The target is a PTS EIIB type-4 domain-containing protein from Thermoanaerobacteraceae, possibly one domain of it: MGIIFWRVDGRLIHGQIAIAWARLLNVDEIAVISDEVVNDEFQKNLLELAVPPGVKLTVCSVKKAKKLIEKEYFKGKRTMVVFKYIKEAVQLVKEGINIPSLNIGGVYYSEGKTQYNKALSLDENDIKDLKFLKEKGVELFYQVAPMNEKEPLTKYVSL

The starting design is a 71-residue minibinder: MSSREEEAWQEILRLASLFLDLWPRYISKSDPEVREEFERGIEAVKNLSTLEAKARKLAELFERMFREVSR

Backbone model:
Amino acid sequence: MGIIFWRVDGRLIHGQIAIAWARLLNVDEIAVISDEVVNDEFQKNLLELAVPPGVKLTVCSVKKAKKLIEKEYFKGKRTMVVFKYIKEAVQLVKEGINIPSLNIGGVYYSEGKTQYNKALSLDENDIKDLKFLKEKGVELFYQVAPMNEKEPLTKYVSL
Amino acid sequence: MSSREEEAWQEILRLASLFLDLWPRYISKSDPEVREEFERGIEAVKNLSTLEAKARKLAELFERMFREVSR
Repeated sequence: MGIIFWRVDGRLIHGQIAIAWARLLNVDEIAVISDEVVNDEFQKNLLELAVPPGVKLTVCSVKKAKKLIEKEYFKGKRTMVVFKYIKEAVQLVKEGINIPSLNIGGVYYSEGKTQYNKALSLDENDIKDLKFLKEKGVELFYQVAPMNEKEPLTKYVSL
Repeated sequence: MSSREEEAWQEILRLASLFLDLWPRYISKSDPEVREEFERGIEAVKNLSTLEAKARKLAELFERMFREVSR
């Protein structure tokens, strides 16, 4: 049916949680959309080894992802999209791509970020990006692993 | 997928995750020629015919990288 799940996960698929989602959702394909990752052959090759057997991996830039979506490349498959950063989802929405619901699944601590929950550390730019997504009508929810409860992101963050 | 294949894939996933965690530190310290050797090694793992062979070769590459980063 196309893109059935949109997730932000700073560990992409090698943190193993995104794999649990892909298996639960019975996806045919994982699309990693990240300008950083697409330009790193070493990272791409390791992600290709890590993807579950029988699942296709596509790694592409934000710009390429826009073109693929507009051409209905993902139609007829069960595709899970994984962004490395919130800003990548924002870029797609700014390009006119509709994201109905976005799982803020793992945004991890680094210097300058405030920790709101175990896997939810945000800086001021992240907050600005989340406010933009909310204003555009994107449902934002926090759920790290499939066994966790789905929680509106606003439970933890004022948007 | 058989139980043995599942176990091999789980090991590949574990090793790939560890490898990616250490790689940024290794690349900052390594010779470009040594870095290219590891990159070719990982690419070659993709061409191995079984998940068990992939897991074994990836483990070999990881152990080598870990020793070099740990010094």

The binder's first two helices lie against a target helix that presents the hydrophobic side chains F42, L46 and L49 beside the polar N45 and E48. At one end of this site, binder W9 nestles among target I19, R23 and the loop from V51 to P53, while binder E6 forms a salt bridge with target R23. Further along the first helix, binder S17, L20 and D21 meet a target loop carrying R11 and H14.

All structures and outcomes here are predictions from a model, and none has been checked by measurement. Each variant is built on the baseline, the best design so far, and its mutations are kept only if the modelled interaction gets stronger.

The first variant combines L13→V and I42→V, and the modelled interaction stays about the same. Each side chain loses one carbon. Binder V13 still touches target A50 but no longer reaches Q16 or I19, while binder V42 keeps its contacts with target F42, N45 and L46. The salt bridge from binder D21 to target R11 goes, and binder L58 gains a contact with target L49, so losses and gains may roughly cancel.

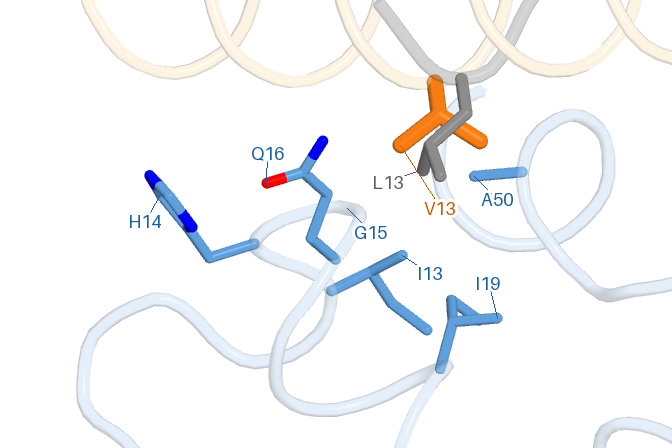
L13→V near target Q16, I19 and A50, with the old side chain in gray, the new one in orange and target residues in blue. Dashes in these pictures mark polar contacts in a single prediction; the discussion ignores those that don't recur across predictions.

Pairing W23→F with E39→Q makes little difference to the predicted strength. The smaller ring at binder position 23 still rests against target F42, which suggests that either aromatic can serve here. Binder Q39 only grazes target E41 and F42, where the glutamate lay against F42.

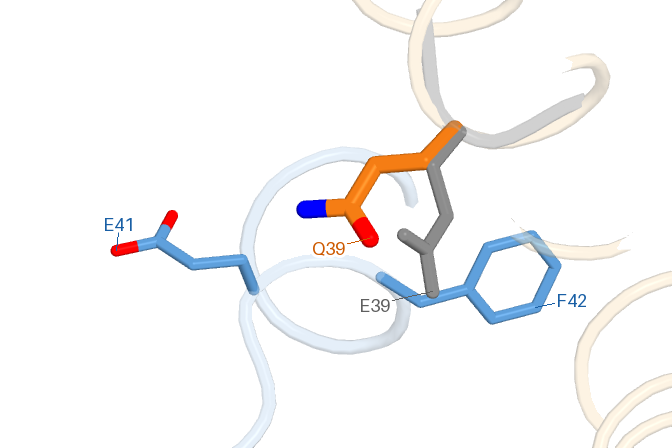
E39→Q beside target E41 and F42.

With I42→W, the modelled interaction gets much weaker. The isoleucine on the binder's second helix touches target F42, N45 and L46, whereas the tryptophan trades F42 for L49. Binder E39 and V45 lose their contacts with target F42 and L49 respectively, and binder S17 loses its hydrogen bond to the backbone of target H14. The large ring probably crowds a place where the helices need to sit close.

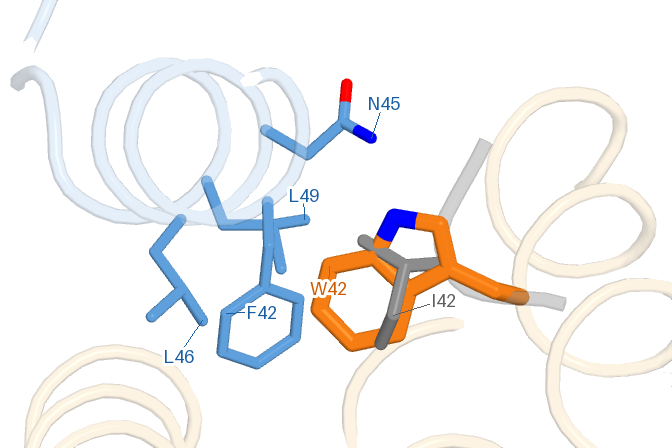
I42→W among target F42, N45, L46 and L49.

Combining L13→V with K54→E weakens the predicted interaction sharply, leaving no reliable bound arrangement. Since L13→V is tolerated in the first variant, suspicion falls on K54→E or on the combination. Binder K54, on the third helix, only brushes target L49, so its contacts do not explain so large a loss.

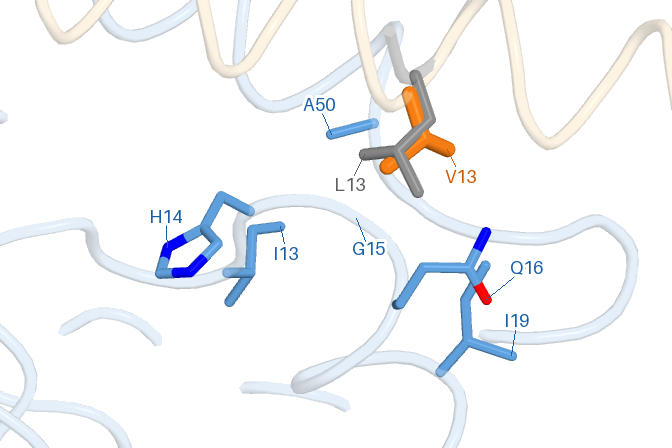
L13→V with target Q16, I19 and A50.

K46→R leaves the modelled strength essentially unchanged. Like the lysine, the arginine hydrogen-bonds to target N45 and lies against N45 and L49. The salt bridge with target E48 gives way to simple packing, a hint that this charge pair contributes little.

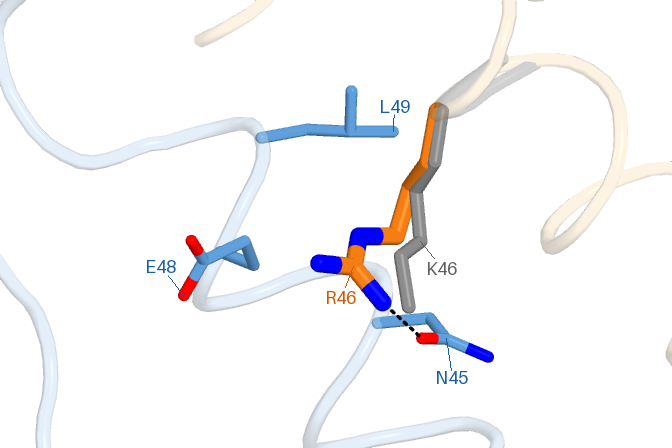
K46→R next to target N45, E48 and L49.

When A16→I accompanies I42→W, the modelled interaction becomes far weaker. Both side chains touch more of the target: binder I16 adds target L49 and A50 to the alanine's contact with L46, and binder W42 adds target L49. Yet binder L13 parts from target Q16 and I19, and binder S17 again loses its bond to target H14. Extra bulk seems to make local contacts at the expense of the wider fit.

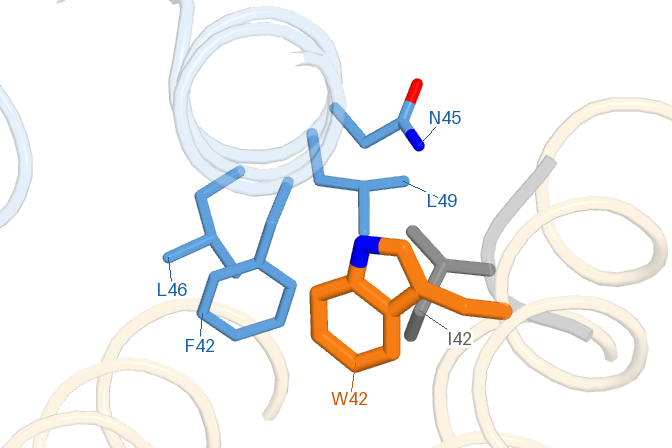
I42→W facing target F42, N45, L46 and L49.

F19→M together with K46→V makes the modelled interaction stronger. Binder M19 keeps the phenylalanine's contact with target L46 but leaves target F42. Binder V46 stays against target N45 and L49, without the lysine's hydrogen bond or salt bridge. Nearby, binder W23 gains a hydrogen bond to target D40 and a contact with Q43, and binder F38 meets target F42. A flexible methionine may let these neighbours settle, and valine suits a leucine surface, but neither mutation can be credited alone. Both enter the baseline.

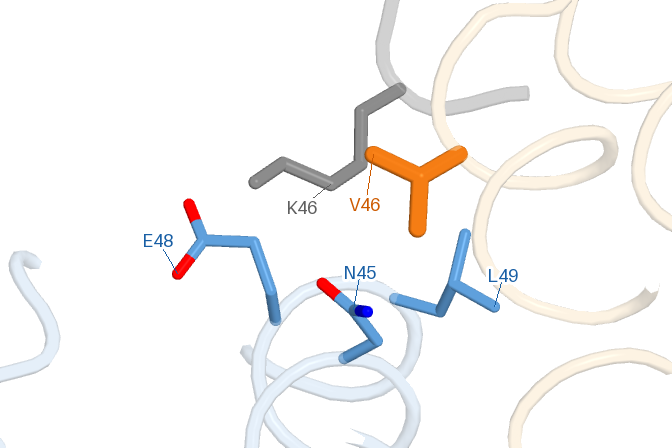
K46→V alongside target N45, E48 and L49.

After I12→Y, the predicted interaction is much weaker. Binder I12 sits against target L49, and with tyrosine there the binder has no dependable placement. A long ring with a polar tip is probably a poor fit for this compact hydrophobic contact.

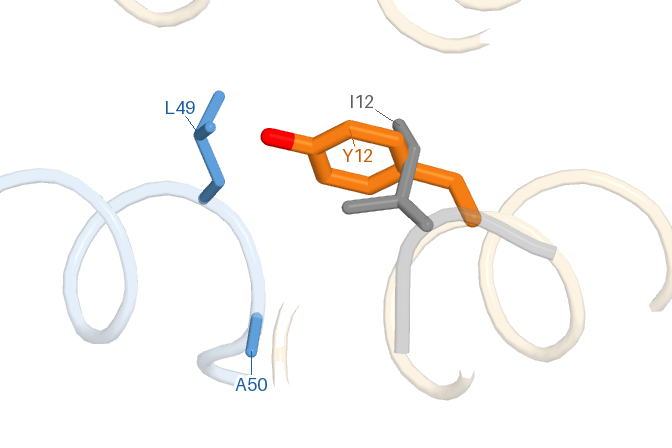
I12→Y near target L49 and A50, with the variant overlaid on the baseline's pose.

The variant carrying M19→L and E39→K holds level with the baseline in predicted strength. Leucine takes over the methionine's contact with target L46, and the lysine leans on target F42, which the glutamate only skims. Binder W23, however, loses its hold on target D40 and Q43, perhaps offsetting any gain.

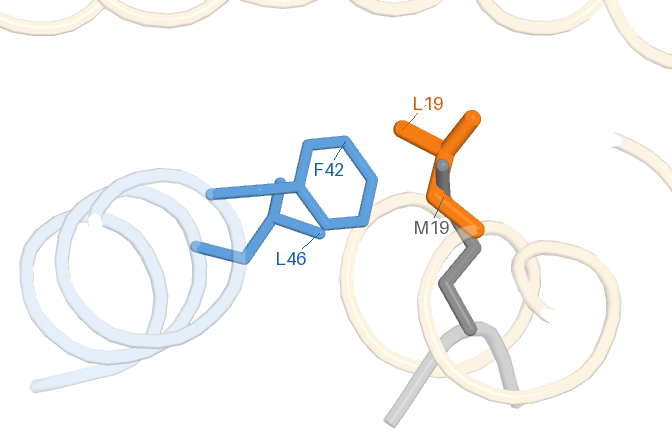
M19→L with target F42 and L46.

L58→E greatly weakens the modelled interaction, and no convincing complex emerges. In the baseline, binder L58 reaches from the third helix to target L49. Glutamate would put a charge against that nonpolar side chain, where shedding water is costly, and might also disturb the packing of the binder's own helices.

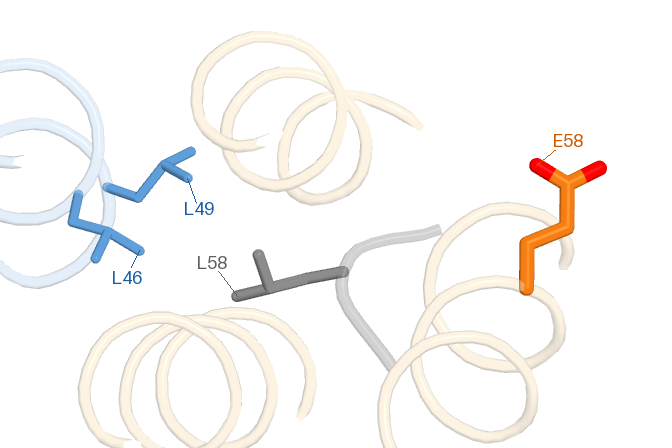
L58→E near target L46 and L49, superimposed on the baseline's pose.

At the binder's N-terminus, M1→I has no appreciable effect on the modelled interaction. Either side chain touches target P53, so this peripheral contact appears to accept different hydrophobic shapes.

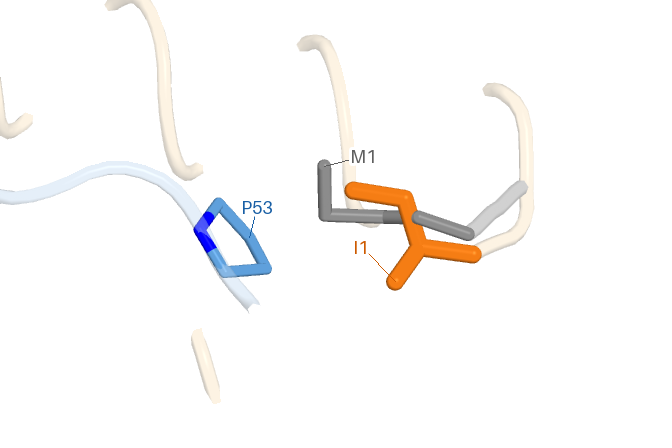
M1→I beside target P53.

With L13→R, the predicted interaction gets weaker. The arginine retains the leucine's contacts with target I19 and A50 and adds Q16, while binder K54 slips away from target L49. The likely cost is a charged group beside two nonpolar residues, a problem that the valine tolerated earlier does not pose.

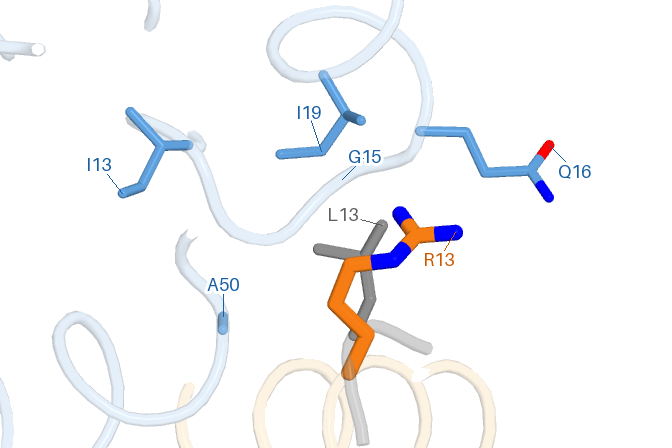
L13→R among target Q16, I19 and A50.

K54→R weakens the modelled interaction, although it preserves both the charge and the contact with target L49. The losses appear elsewhere, between binder W23 and target Q43 and between binder I42 and target L49. Arginine's broader tip may shift the fit, and positive charge alone seems insufficient at this position.

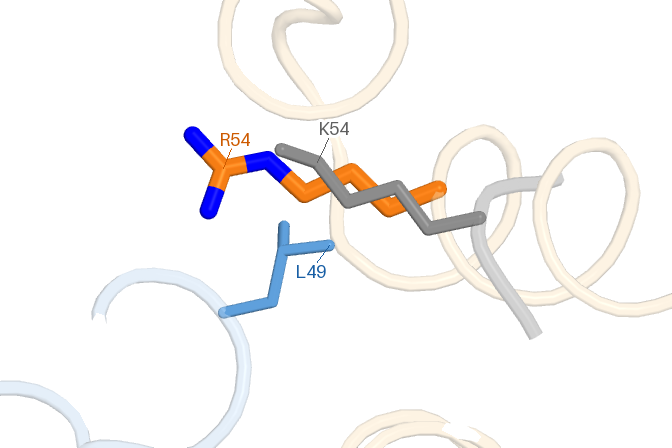
K54→R next to target L49.

Introducing I42→S and V45→I strengthens the modelled interaction. Binder S42 gives up the isoleucine's contacts with target L46 and L49, stays against F42 and N45, and adds a hydrogen bond to N45. Binder I45 offers target L49 a larger hydrophobic side chain than valine does. New contacts also join binder A16, E39 and V46 to target L46, E41 and E48 respectively. Moving bulk one turn along the helix plausibly improves the fit, in keeping with the poor showing of tryptophan at binder position 42. The two effects cannot be separated, and both mutations are carried forward.

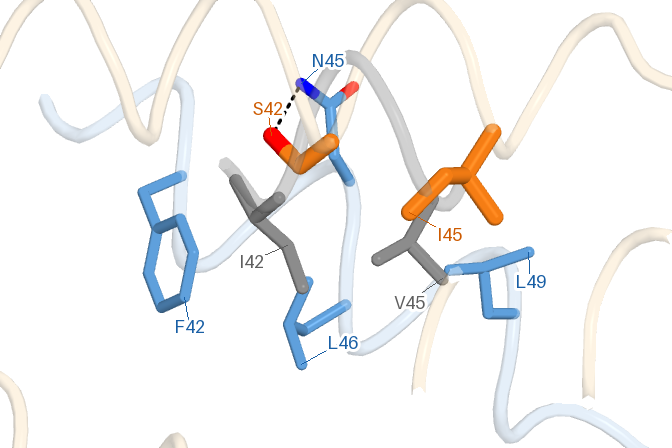
I42→S and V45→I facing target F42, N45, L46 and L49.

I12→L paired with F38→E leaves the predicted interaction far weaker, with no trustworthy binding geometry. In the baseline, binder I12 touches target L49 and binder F38 touches target F42. Replacing an aromatic ring with a charge is the more drastic change, but the altered branching at position 12 could also matter.

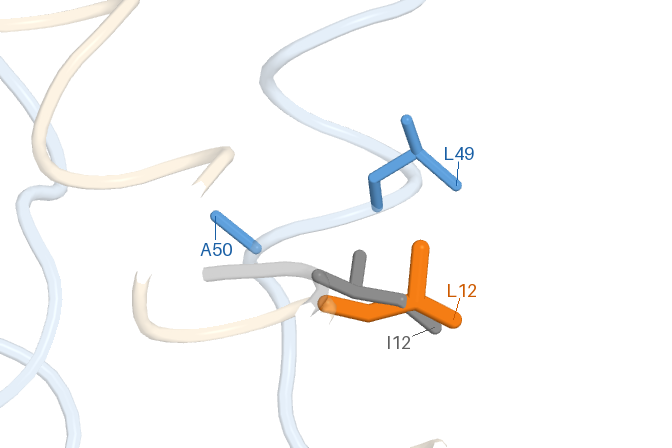
I12→L near target L49 and A50, placed on the baseline's pose.

With L20→Y, the modelled interaction gets stronger. The leucine touches target H14, Q43 and L46. The tyrosine keeps H14 and otherwise engages the target's loops, lying against R11 and L12 and hydrogen-bonding to K84 and the backbone of G10. Binder S17 also gains hydrogen bonds to target R11. Tyrosine seems well matched to this more polar patch because its ring supplies packing surface while its hydroxyl can both donate and accept a hydrogen bond. The mutation joins the baseline.

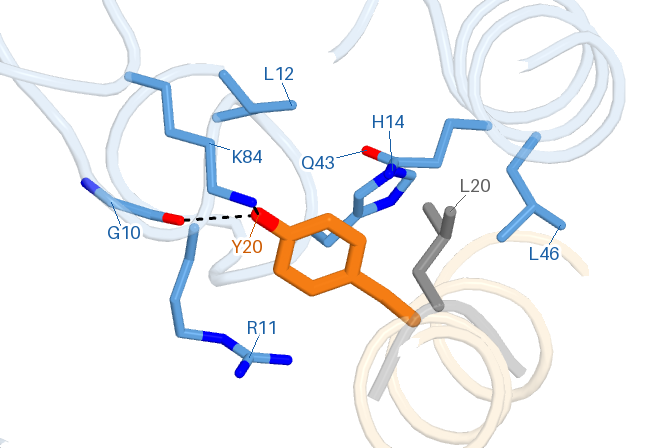
L20→Y with target G10, R11, L12, H14, Q43, L46 and K84.

Q10→Y and L61→I together make the predicted interaction much weaker. Binder Y10 rests on target Q16, which the glutamine scarcely reaches, and binder I61 loses the leucine's faint contact with target F42. Meanwhile binder W9 parts from target R23, binder L13 leaves target Q16, and binder S17 loses its backbone hydrogen bond to target R11. The first helix may be displaced, though either mutation could be responsible.

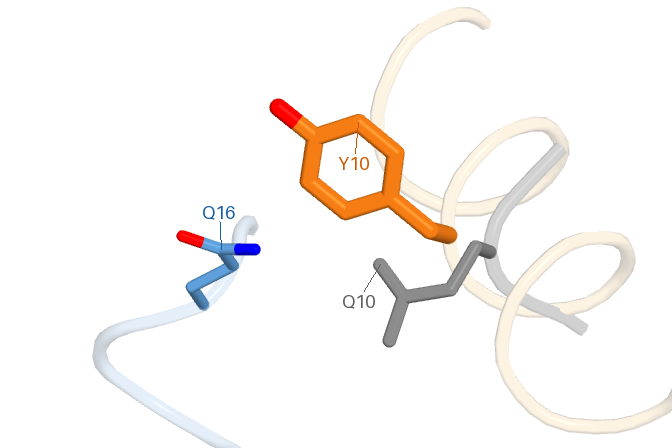
Q10→Y beside target Q16.

Under Y20→S and L51→A, the modelled interaction weakens. Of the tyrosine's partners, serine retains only target H14, and the hydrogen bonds from binder S17 to target R11 disappear too. Binder L51 has only a glancing contact with target P53 to lose, so position 20 is the likelier cause. Serine has a hydroxyl, but presumably lacks the reach to bring it to target G10 and K84.

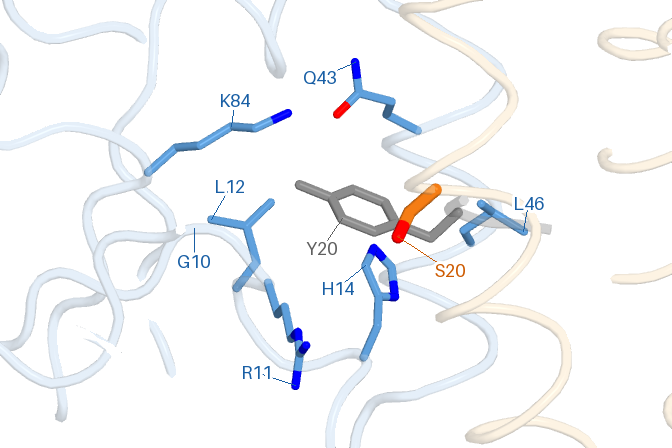
Y20→S with target G10, R11, L12, H14 and K84.

L51→M keeps the predicted strength about where it is. Methionine, like leucine, merely skims target P53. Binder Q10 gains a hydrogen bond to target Q16 as binder S17 loses one to the backbone of target H14, possibly an even exchange.

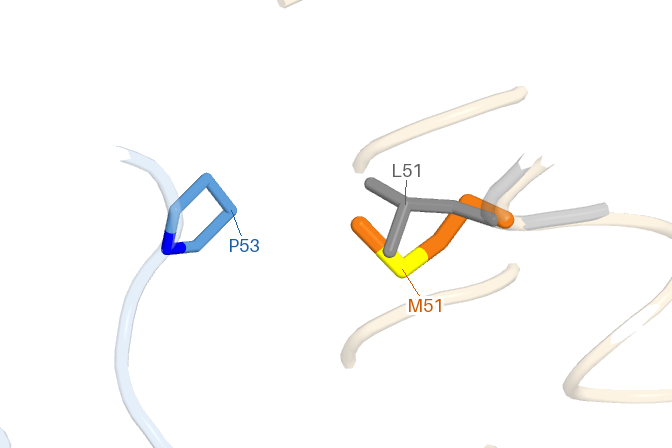
L51→M near target P53.

The best design overall carries F19→M, L20→Y, I42→S, V45→I and K46→V. Its modelled interaction is much stronger than that of the starting design, and its interface is predicted with confidence.

Its sequence is: MSSREEEAWQEILRLASLMYDLWPRYISKSDPEVREEFERGSEAIVNLSTLEAKARKLAELFERMFREVSR

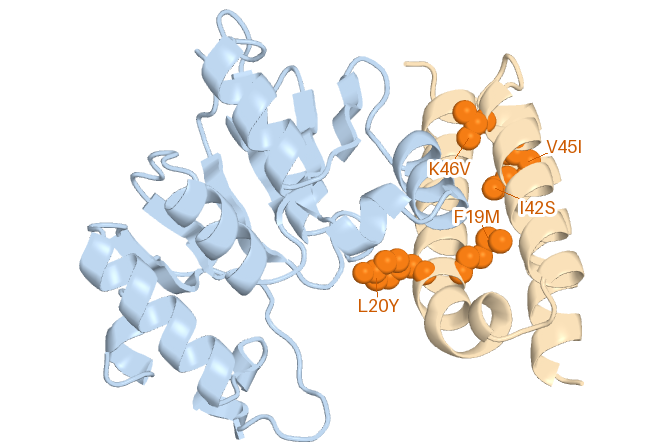
The whole final complex, with the target in pale blue, the binder in pale orange and the side chains that differ from the start as orange spheres.

Against this target, the predictions favor a close-fitting hydrophobic cover for target F42, L46 and L49. Binder I12, I45, V46 and L58 surround target L49, joined by K54, where lysine fares better than arginine. Binder M19, W23, F38 and M65 gather around target F42, with M19 also covering target L46. Between these groups, the favored combination is a small hydrogen-bonding residue at binder position 42, facing target N45, with isoleucine at position 45.

At the target's loops, the best design uses two aromatics. Binder W9, never varied here, lies against target V51 to P53, near the salt bridge from binder E6 to target R23. Tyrosine at binder position 20 reaches target G10 and K84, supported by binder S17 and D21 at target R11, and is the one predicted gain traced to a single mutation.

The model tolerates the substitutions tried at binder positions 1 and 39, as well as methionine at 51, and needs no salt bridge from position 46. It disfavors large rings at binder positions 12 and 42, arginine at 13 and glutamate at 58. Glutamate at 38 or 54 is also suspect, though each appears only alongside another mutation. Overall, the predictions favor nonpolar side chains that fit the target's helix without crowding it, and polar groups placed where they can reach a partner.